Interviewer: The target is ORF12L from Cyprinid herpesvirus 3: MKLLVILGLGLCYLAVQAKPTRHSSCGETEYYETELQKCCQKCQPGTKFKSVCTKDSPTVCEACVAGSTYSATHNYYENCFSCDKCSGGRKVVKEQCTPTKNTVCGCQGDYEMKTVGGTNMCRKPKRS

The starting nanobody, numbered sequentially, is: QVKLEESGGGSVQAGGSLRLSCAASGHTSSLSLMGWFRQVPGKEREGVARIFTGNGRTWYADSVRDRFTISQDNAKNTVYLQMNSLKLEDTAIYYCTLRNYGYGDSGELRRVWGQGTQVTVSS

In silico complex, binder last:
């Protein structure tokens, strides 16, 4: 009886872990192009995917919009991500958004960033 | 194999609001891009808003920025487009789309399209 429970849990974990990619023959910065049956380069950080590689051309990519959108990884996403705005109580921009890196938010004065219930908030450190 | 069920279209006066829904059924990956394109008759389809369902990151076209909000219900594979302050120029057929990522091959780059829903904004 208890053996079936252990096997069930083990199979569940294996199934979740077993599906990261279908074509392991490509490198981490590549994707497999199914019509050509070959690996093609992903777009570099700071760019987004525009069109798939062909037999005559590599993947076509477009730049993210400086100050507005970013992409931090090699990717084949059709959009860059919108930059964070650091809005809300006592938040300030520590580092501006760049095409490769999202905005980094910090806190005014001696406030410190704390994660409360999954939300980042600026809180004053305790003193006595 | 993935199917998209759209709802929420209709007619509204300028300045009004509508909310579109799109439910995905079938196989989706942990990194899926869902959202809307729209098409005005005689023109090419254009992207409106998108959300990566795995991390919640979004993208908006400049023409709808600050008026439209895309959101998701993680438990239901459903995304919503809240369209506020609607203008005559927002009149179009709105198509829900989905693209799976995370399997590492170009077969996942093909978009799944919904049947489209008409949004009509009148003065």
């Amino acid at each position: 009886m208890k053996l079936l429970v252990i096997l069930g849990l083990g199979l569940c974990y294996l199934a979740v872990q077993a599906k990261p990619t279908r074509h392991s023959s490509c490198g981490e910065t590549e994707y497999y192009e199914t019509e050509l049956q070959k690996c093609c380069q992903k777009c570099q950080p700071g760019t987004k995917f525009k069109s798939v590689c062909t037999k005559d051309s590599p993947t076509v990519c477009e730049a993210c919009v400086a100050g507005s959108t970013y992409s931090a990884t090699h990717n084949y996403y059709e959009n860059c991500f919108s930059c964070d705005k650091c809005s809300g109580g006592r938040k300030v921009v520590k580092e501006q958004c760049t095409p490769t890196k999202n905005t980094v938010c910090g806190c005014q004065g001696d406030y410190e960033m704390k994660t409360v219930g999954g939300t980042n908030m600026c809180r004053k450190p305790k003193r006595s | 194999q993935v199917k998209l069920e759209e709802s929420g279209g209709g007619s509204v006066q300028a300045g009004g609001s509508l909310r579109l829904s799109c439910a995905a059924s079938g196989h989706t990956s942990s990194l899926s891009l869902m959202g809307w394109f729209r098409q005005v008759p005689g023109k090419e389809r254009e992207g409106v808003a998108r959300i990566f369902t795995g991390n919640g990151r979004t993208w908006y076209a400049d023409s709808v920025r600050d008026r439209f909000t895309i959101s998701q219900d993680n438990a239901k594979n459903t995304v919503y487009l809240q369209m506020n302050s609607l203008k005559l120029e927002d009149t179009a057929i709105y198509y829900c789309t989905l693209r799976n990522y995370g399997y590492g091959d170009s077969g996942e780059l093909r978009r799944v399209w919904g049947q489209g829903t008409q949004v009509t904004v009148s003065s």

Designer: All structures and effects on binding are computed predictions, not measurements.

Interviewer: The binder's Arg57 meets the target's Phe81 and Asp84, while Gly104 pairs backbones with target Tyr32. With Arg57Asn and Gly104Phe, would binding remain the same?

Designer: No, it is predicted to decrease, and no reliable pose emerges. Phenylalanine may hinder the backbone pairing, but neither change is isolated.

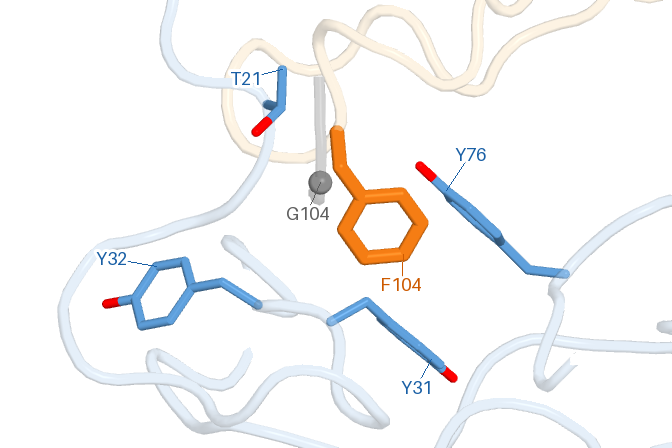
Gly104Phe near target Tyr31, Tyr32 and Tyr76, with the old side chain gray, the new orange and target residues blue. These views use one predicted model apiece and draw its polar contacts as dashes; only those that persist from model to model count as bonds in the text.

Interviewer: Binder Leu109 rests against target Phe49, Val52 and Tyr76; Asn100 has no lasting contact. Might a mutant with Arg57Lys, Asn100Gly and Leu109Pro bind more poorly?

Designer: Yes, much poorer binding is expected, with its placement uncertain. Proline could distort CDR3 and sacrifice hydrophobic contact, though the other changes may contribute.

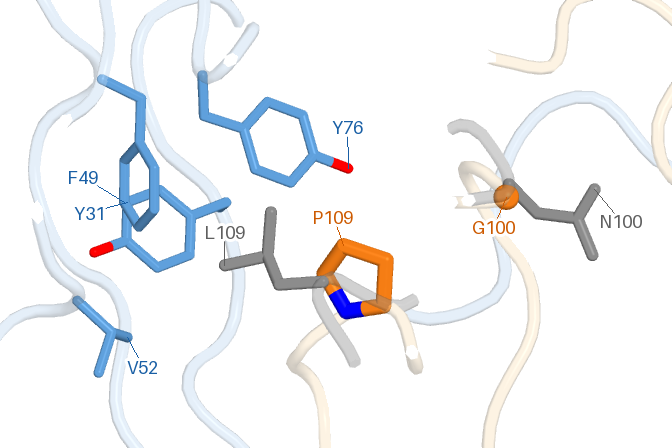
Leu109Pro and Asn100Gly, overlaid on the reference pose, with target Phe49, Val52 and Tyr76.

Interviewer: Binder Ser106 lies against target Tyr31 and Glu33, pairs backbones with Tyr32, and hydrogen-bonds to Glu33 and Thr34. How would Ser106Thr fare?

Designer: Likely better, so it becomes the reference. Threonine keeps most contacts, trading the bond to Thr34's side chain for another to Tyr32's backbone. Nearby, binder Asp105 swaps its packing for a backbone bond to target Tyr76. Threonine's branched side chain favors an extended backbone, which may suit this target strand.

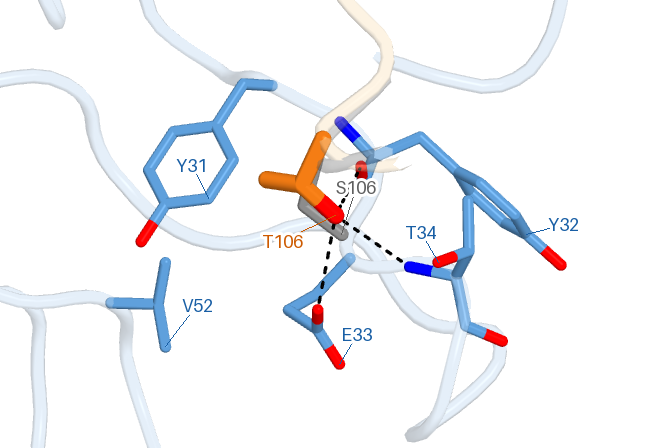
Ser106Thr with target Tyr31, Tyr32, Glu33 and Thr34.

Interviewer: Binder Thr58 forms a backbone hydrogen bond with target Ser82. Could Thr58Asp weaken the interaction?

Designer: Yes, it likely weakens it greatly, leaving no trustworthy pose. Aspartate is a poor strand former and might unsettle that pairing.

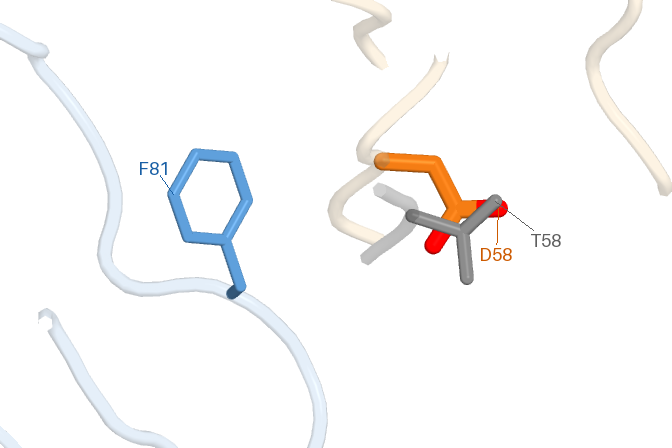
Thr58Asp beside target Phe81.

Interviewer: Binder Asp105 has that bond to target Tyr76, and Gly107 grazes Thr34. Would Asp105Ser with Gly107Ser be a stronger or weaker candidate?

Designer: Stronger, the predictions suggest, and both carry forward. The serines only brush the target, so their contacts don't explain the gain. Elsewhere, binder Arg65 gains a bond to target Ser68's backbone, while binder Tyr101 loses one to Tyr76.

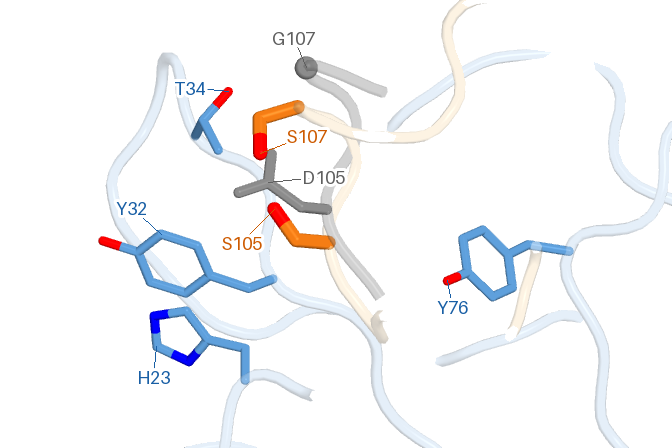
Asp105Ser and Gly107Ser with target His23, Tyr32, Thr34 and Tyr76.

Interviewer: Binder Ser105 skims target His23, Tyr32, Thr34 and Tyr76, while Thr106 holds the Tyr31 to Thr34 stretch. With Ser105Asp and Thr106Ser, would binding stay the same?

Designer: No, it is predicted to fall sharply, with no dependable pose. Both restore starting residues, and this pair alone can't show which matters.

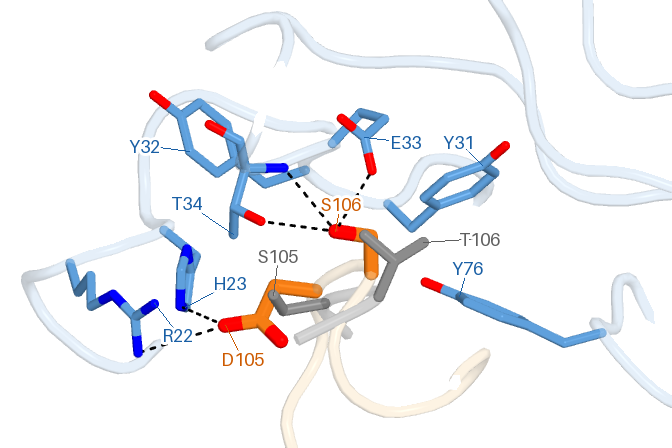
Thr106Ser and Ser105Asp with target His23, Tyr31, Tyr32, Glu33 and Thr34.

Interviewer: Might Thr106Ser alone, against that same stretch, bind more poorly?

Designer: Yes, far poorer binding is expected. Serine keeps the backbone pairing but loses the additional bond to target Tyr32. One methyl group seems to matter considerably, perhaps by steadying the loop.

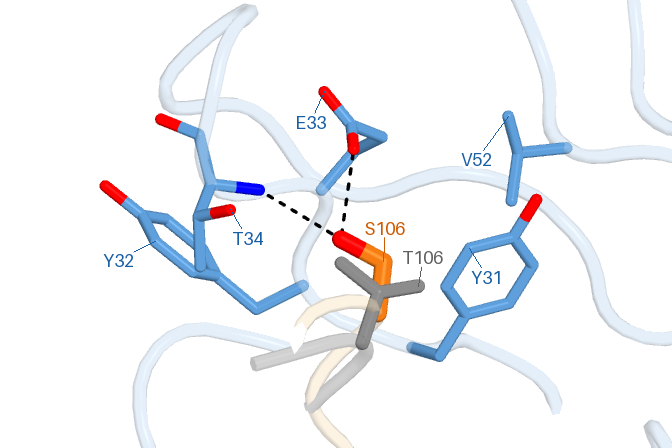
Thr106Ser with target Tyr31, Tyr32, Glu33 and Val52.

Interviewer: Binder Arg57, Thr58 and Trp59 meet target Phe81, Ser82 and Asn79, respectively. How would Arg57Met, Thr58Met and Trp59Gln fare together?

Designer: Likely much worse than the reference, without a convincing pose. Three flexible side chains, one replacing a broad ring, may leave this part of CDR2 poorly shaped for the target.

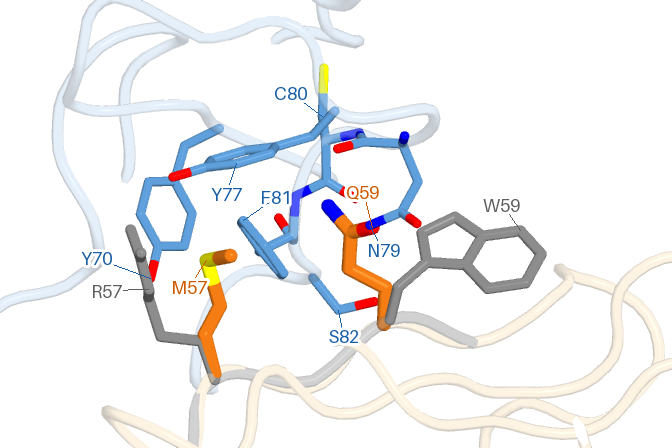
Arg57Met and Trp59Gln, overlaid on the reference pose, with target Asn79, Phe81 and Ser82.

Interviewer: Binder Trp59 covers target Asn79, and Leu109 now leans on Tyr76. Could Trp59His with Leu109Arg weaken the interaction?

Designer: Yes, a large loss is predicted, and the pose is unresolved. Histidine offers less surface, and arginine puts charge at a hydrophobic contact; either could be responsible.

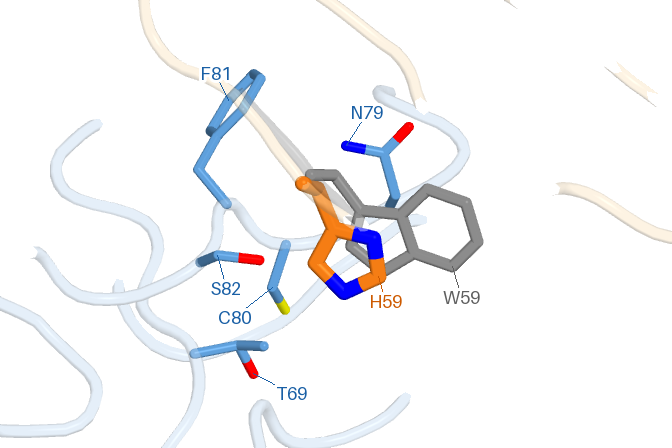
Trp59His, overlaid on the reference pose, with target Asn79, Cys80 and Phe81.

Interviewer: Binder Arg50 forms a salt bridge with target Glu78 and a hydrogen bond with Asn79. Gly102 grazes target Arg22, and Ser105 makes only light contact. Is Arg50Trp with Gly102Arg and Ser105Leu stronger or weaker?

Designer: Much weaker, by prediction. Trp50 merely rests on Asn79, Arg102 finds no steady partner, and binder Leu33 loses Glu78. Leu105 does pack against target His23, Tyr32 and Thr34, but that probably cannot repay the lost salt bridge.

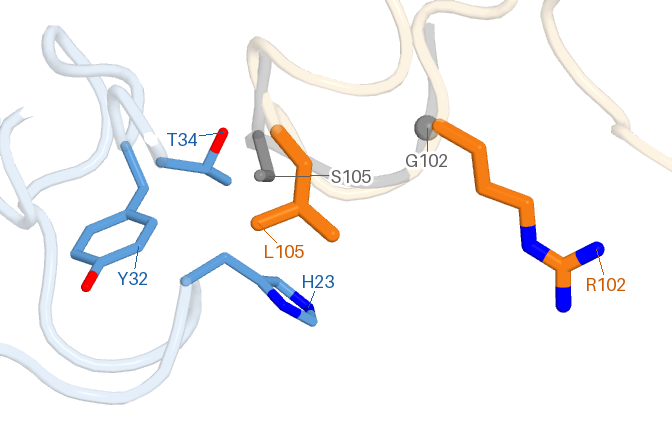
Ser105Leu and Gly102Arg with target His23, Tyr32 and Thr34.

Interviewer: Beside Gly102, binder Tyr103 sits on target Pro20 and pairs backbones with His23. With Gly102Arg and Tyr103Ile, would binding be unchanged?

Designer: No, a steep drop is predicted. Arg102 gains a backbone bond to target Tyr76, but Ile103 only brushes Tyr76, losing both former contacts. The loop may need the aromatic ring, glycine's flexibility, or both.

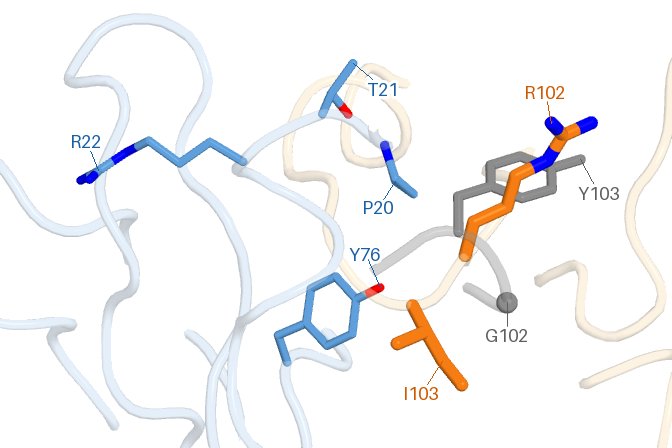
Tyr103Ile and Gly102Arg with target Pro20, Arg22 and Tyr76.

Interviewer: Binder Arg111 also forms a salt bridge with target Glu78. Might Arg111Tyr bind more poorly when joined by Trp59Asn at the Asn79 contact and Gly102Tyr near Arg22?

Designer: Yes, far poorer binding is expected, and no clear pose appears. Tyrosine cannot replace the positive charge, though losing tryptophan or glycine may matter as much.

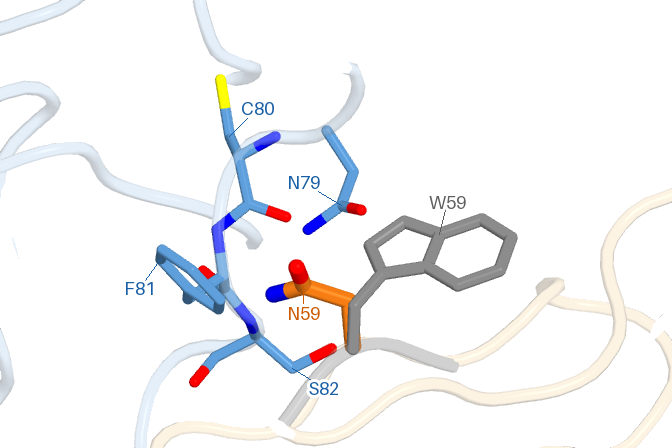
Trp59Asn, overlaid on the reference pose, with target Asn79, Phe81 and Ser82.

Interviewer: Binder Thr106 bonds to target Tyr32, Glu33 and Thr34, and Ser107 just reaches Thr34. How would Thr106Ser with Ser107Ala fare?

Designer: Likely far worse. Ser106 again lacks the extra Tyr32 bond, Ala107 still grazes Thr34, and binder Arg65 releases target Ser68. Thr106Ser is costly alone, so alanine need not be to blame.

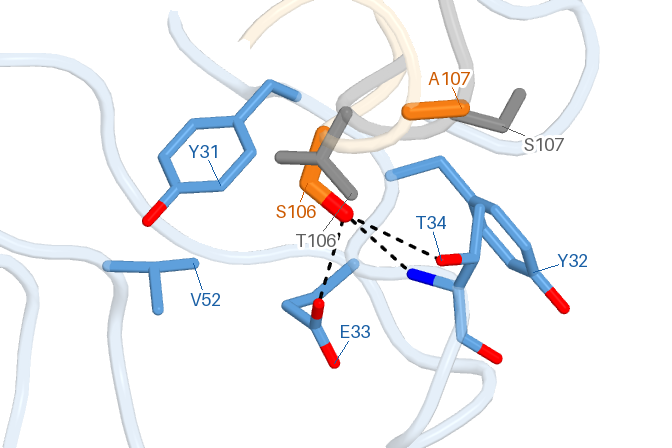
Thr106Ser and Ser107Ala with target Tyr32, Glu33 and Thr34.

Interviewer: Binder Tyr101 packs against target Tyr76 and Tyr77 and bonds to Glu78's backbone. Could Tyr101Val weaken the interaction?

Designer: Yes, it likely does. Valine retains only Tyr77, and binder Arg50 loses its packing on Glu78. Tyrosine's reach and hydroxyl apparently both suit this aromatic patch.

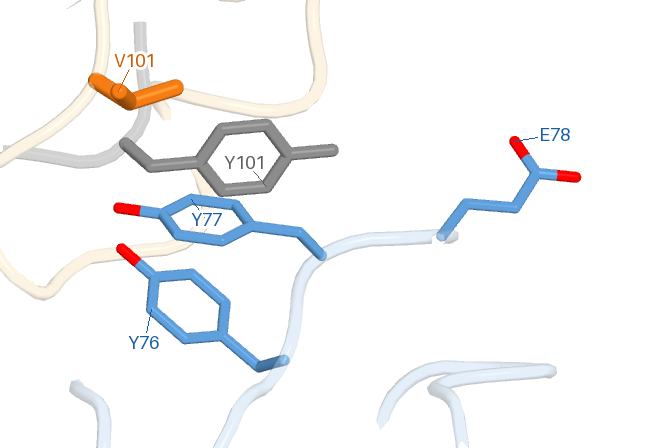
Tyr101Val with target Tyr76, Tyr77 and Glu78.

Interviewer: Binder Arg57 touches target Phe81, Ser105 skims Tyr32 and its surroundings, and Thr106 lines Tyr31 to Thr34. Is Arg57Asn with Ser105Asp and Thr106Tyr stronger or weaker?

Designer: Stronger, as modelled, making it the reference. Asn57 keeps Phe81 and bonds to target Tyr70. Asp105 packs on Tyr32 and bonds to Thr34 and Tyr76. Tyr106 gives up several hydrogen bonds but preserves the backbone pairing and reaches target Phe49 and Val52. That hydrophobic cover plausibly helps, though no change is isolated. Arg57Asn and Ser105Asp both appear in poorer mutants too, so context seems to matter.

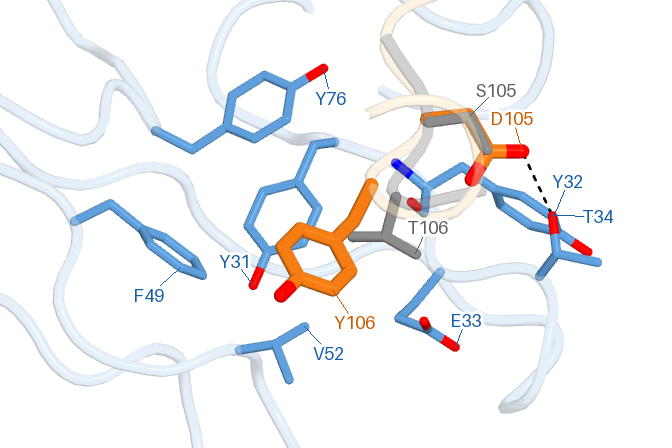
Thr106Tyr and Ser105Asp with target Tyr31, Tyr32, Thr34, Phe49 and Val52.

Interviewer: Which design comes out best overall?

Designer: That one, carrying Arg57Asn, Ser106Tyr and Gly107Ser relative to the start, and predicted to bind far better, with a confident interface: QVKLEESGGGSVQAGGSLRLSCAASGHTSSLSLMGWFRQVPGKEREGVARIFTGNGNTWYADSVRDRFTISQDNAKNTVYLQMNSLKLEDTAIYYCTLRNYGYGDYSELRRVWGQGTQVTVSS

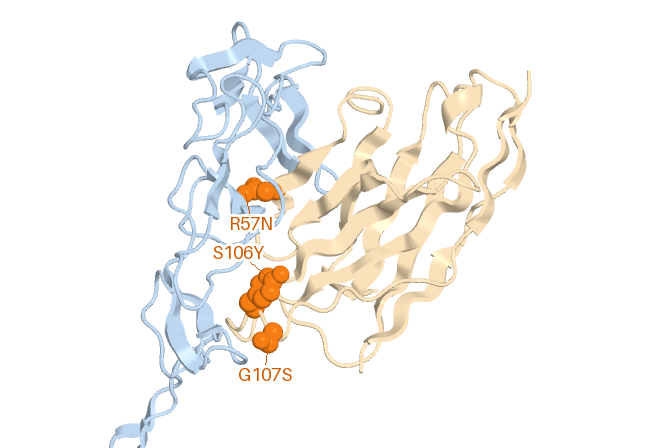
The final complex, target pale blue and binder pale orange, with side chains differing from the start as orange spheres.

Interviewer: What does this target want from a binder?

Designer: The predictions favor positive charge around target Glu78, supplied by binder Arg50, Arg99 and Arg111. They favor aromatic cover too: binder Tyr101 on target Tyr76 and Tyr77, Phe52 on Tyr77 and Phe81, and Trp59 on Asn79. Backbone pairing holds binder Thr58 to target Ser82, and binder positions 104 and 106 to target Tyr32. Position 106 suits threonine over serine, and in the best design a tyrosine reaching Phe49 and Val52. Positions 57 and 105 can take small polar residues, depending on their company.

The clearest things to avoid are aspartate at 58, serine at 106 and valine at 101. Replacing Arg50, Trp59, Gly102, Tyr103, Leu109 or Arg111 also looks risky, although that evidence comes only from combined changes.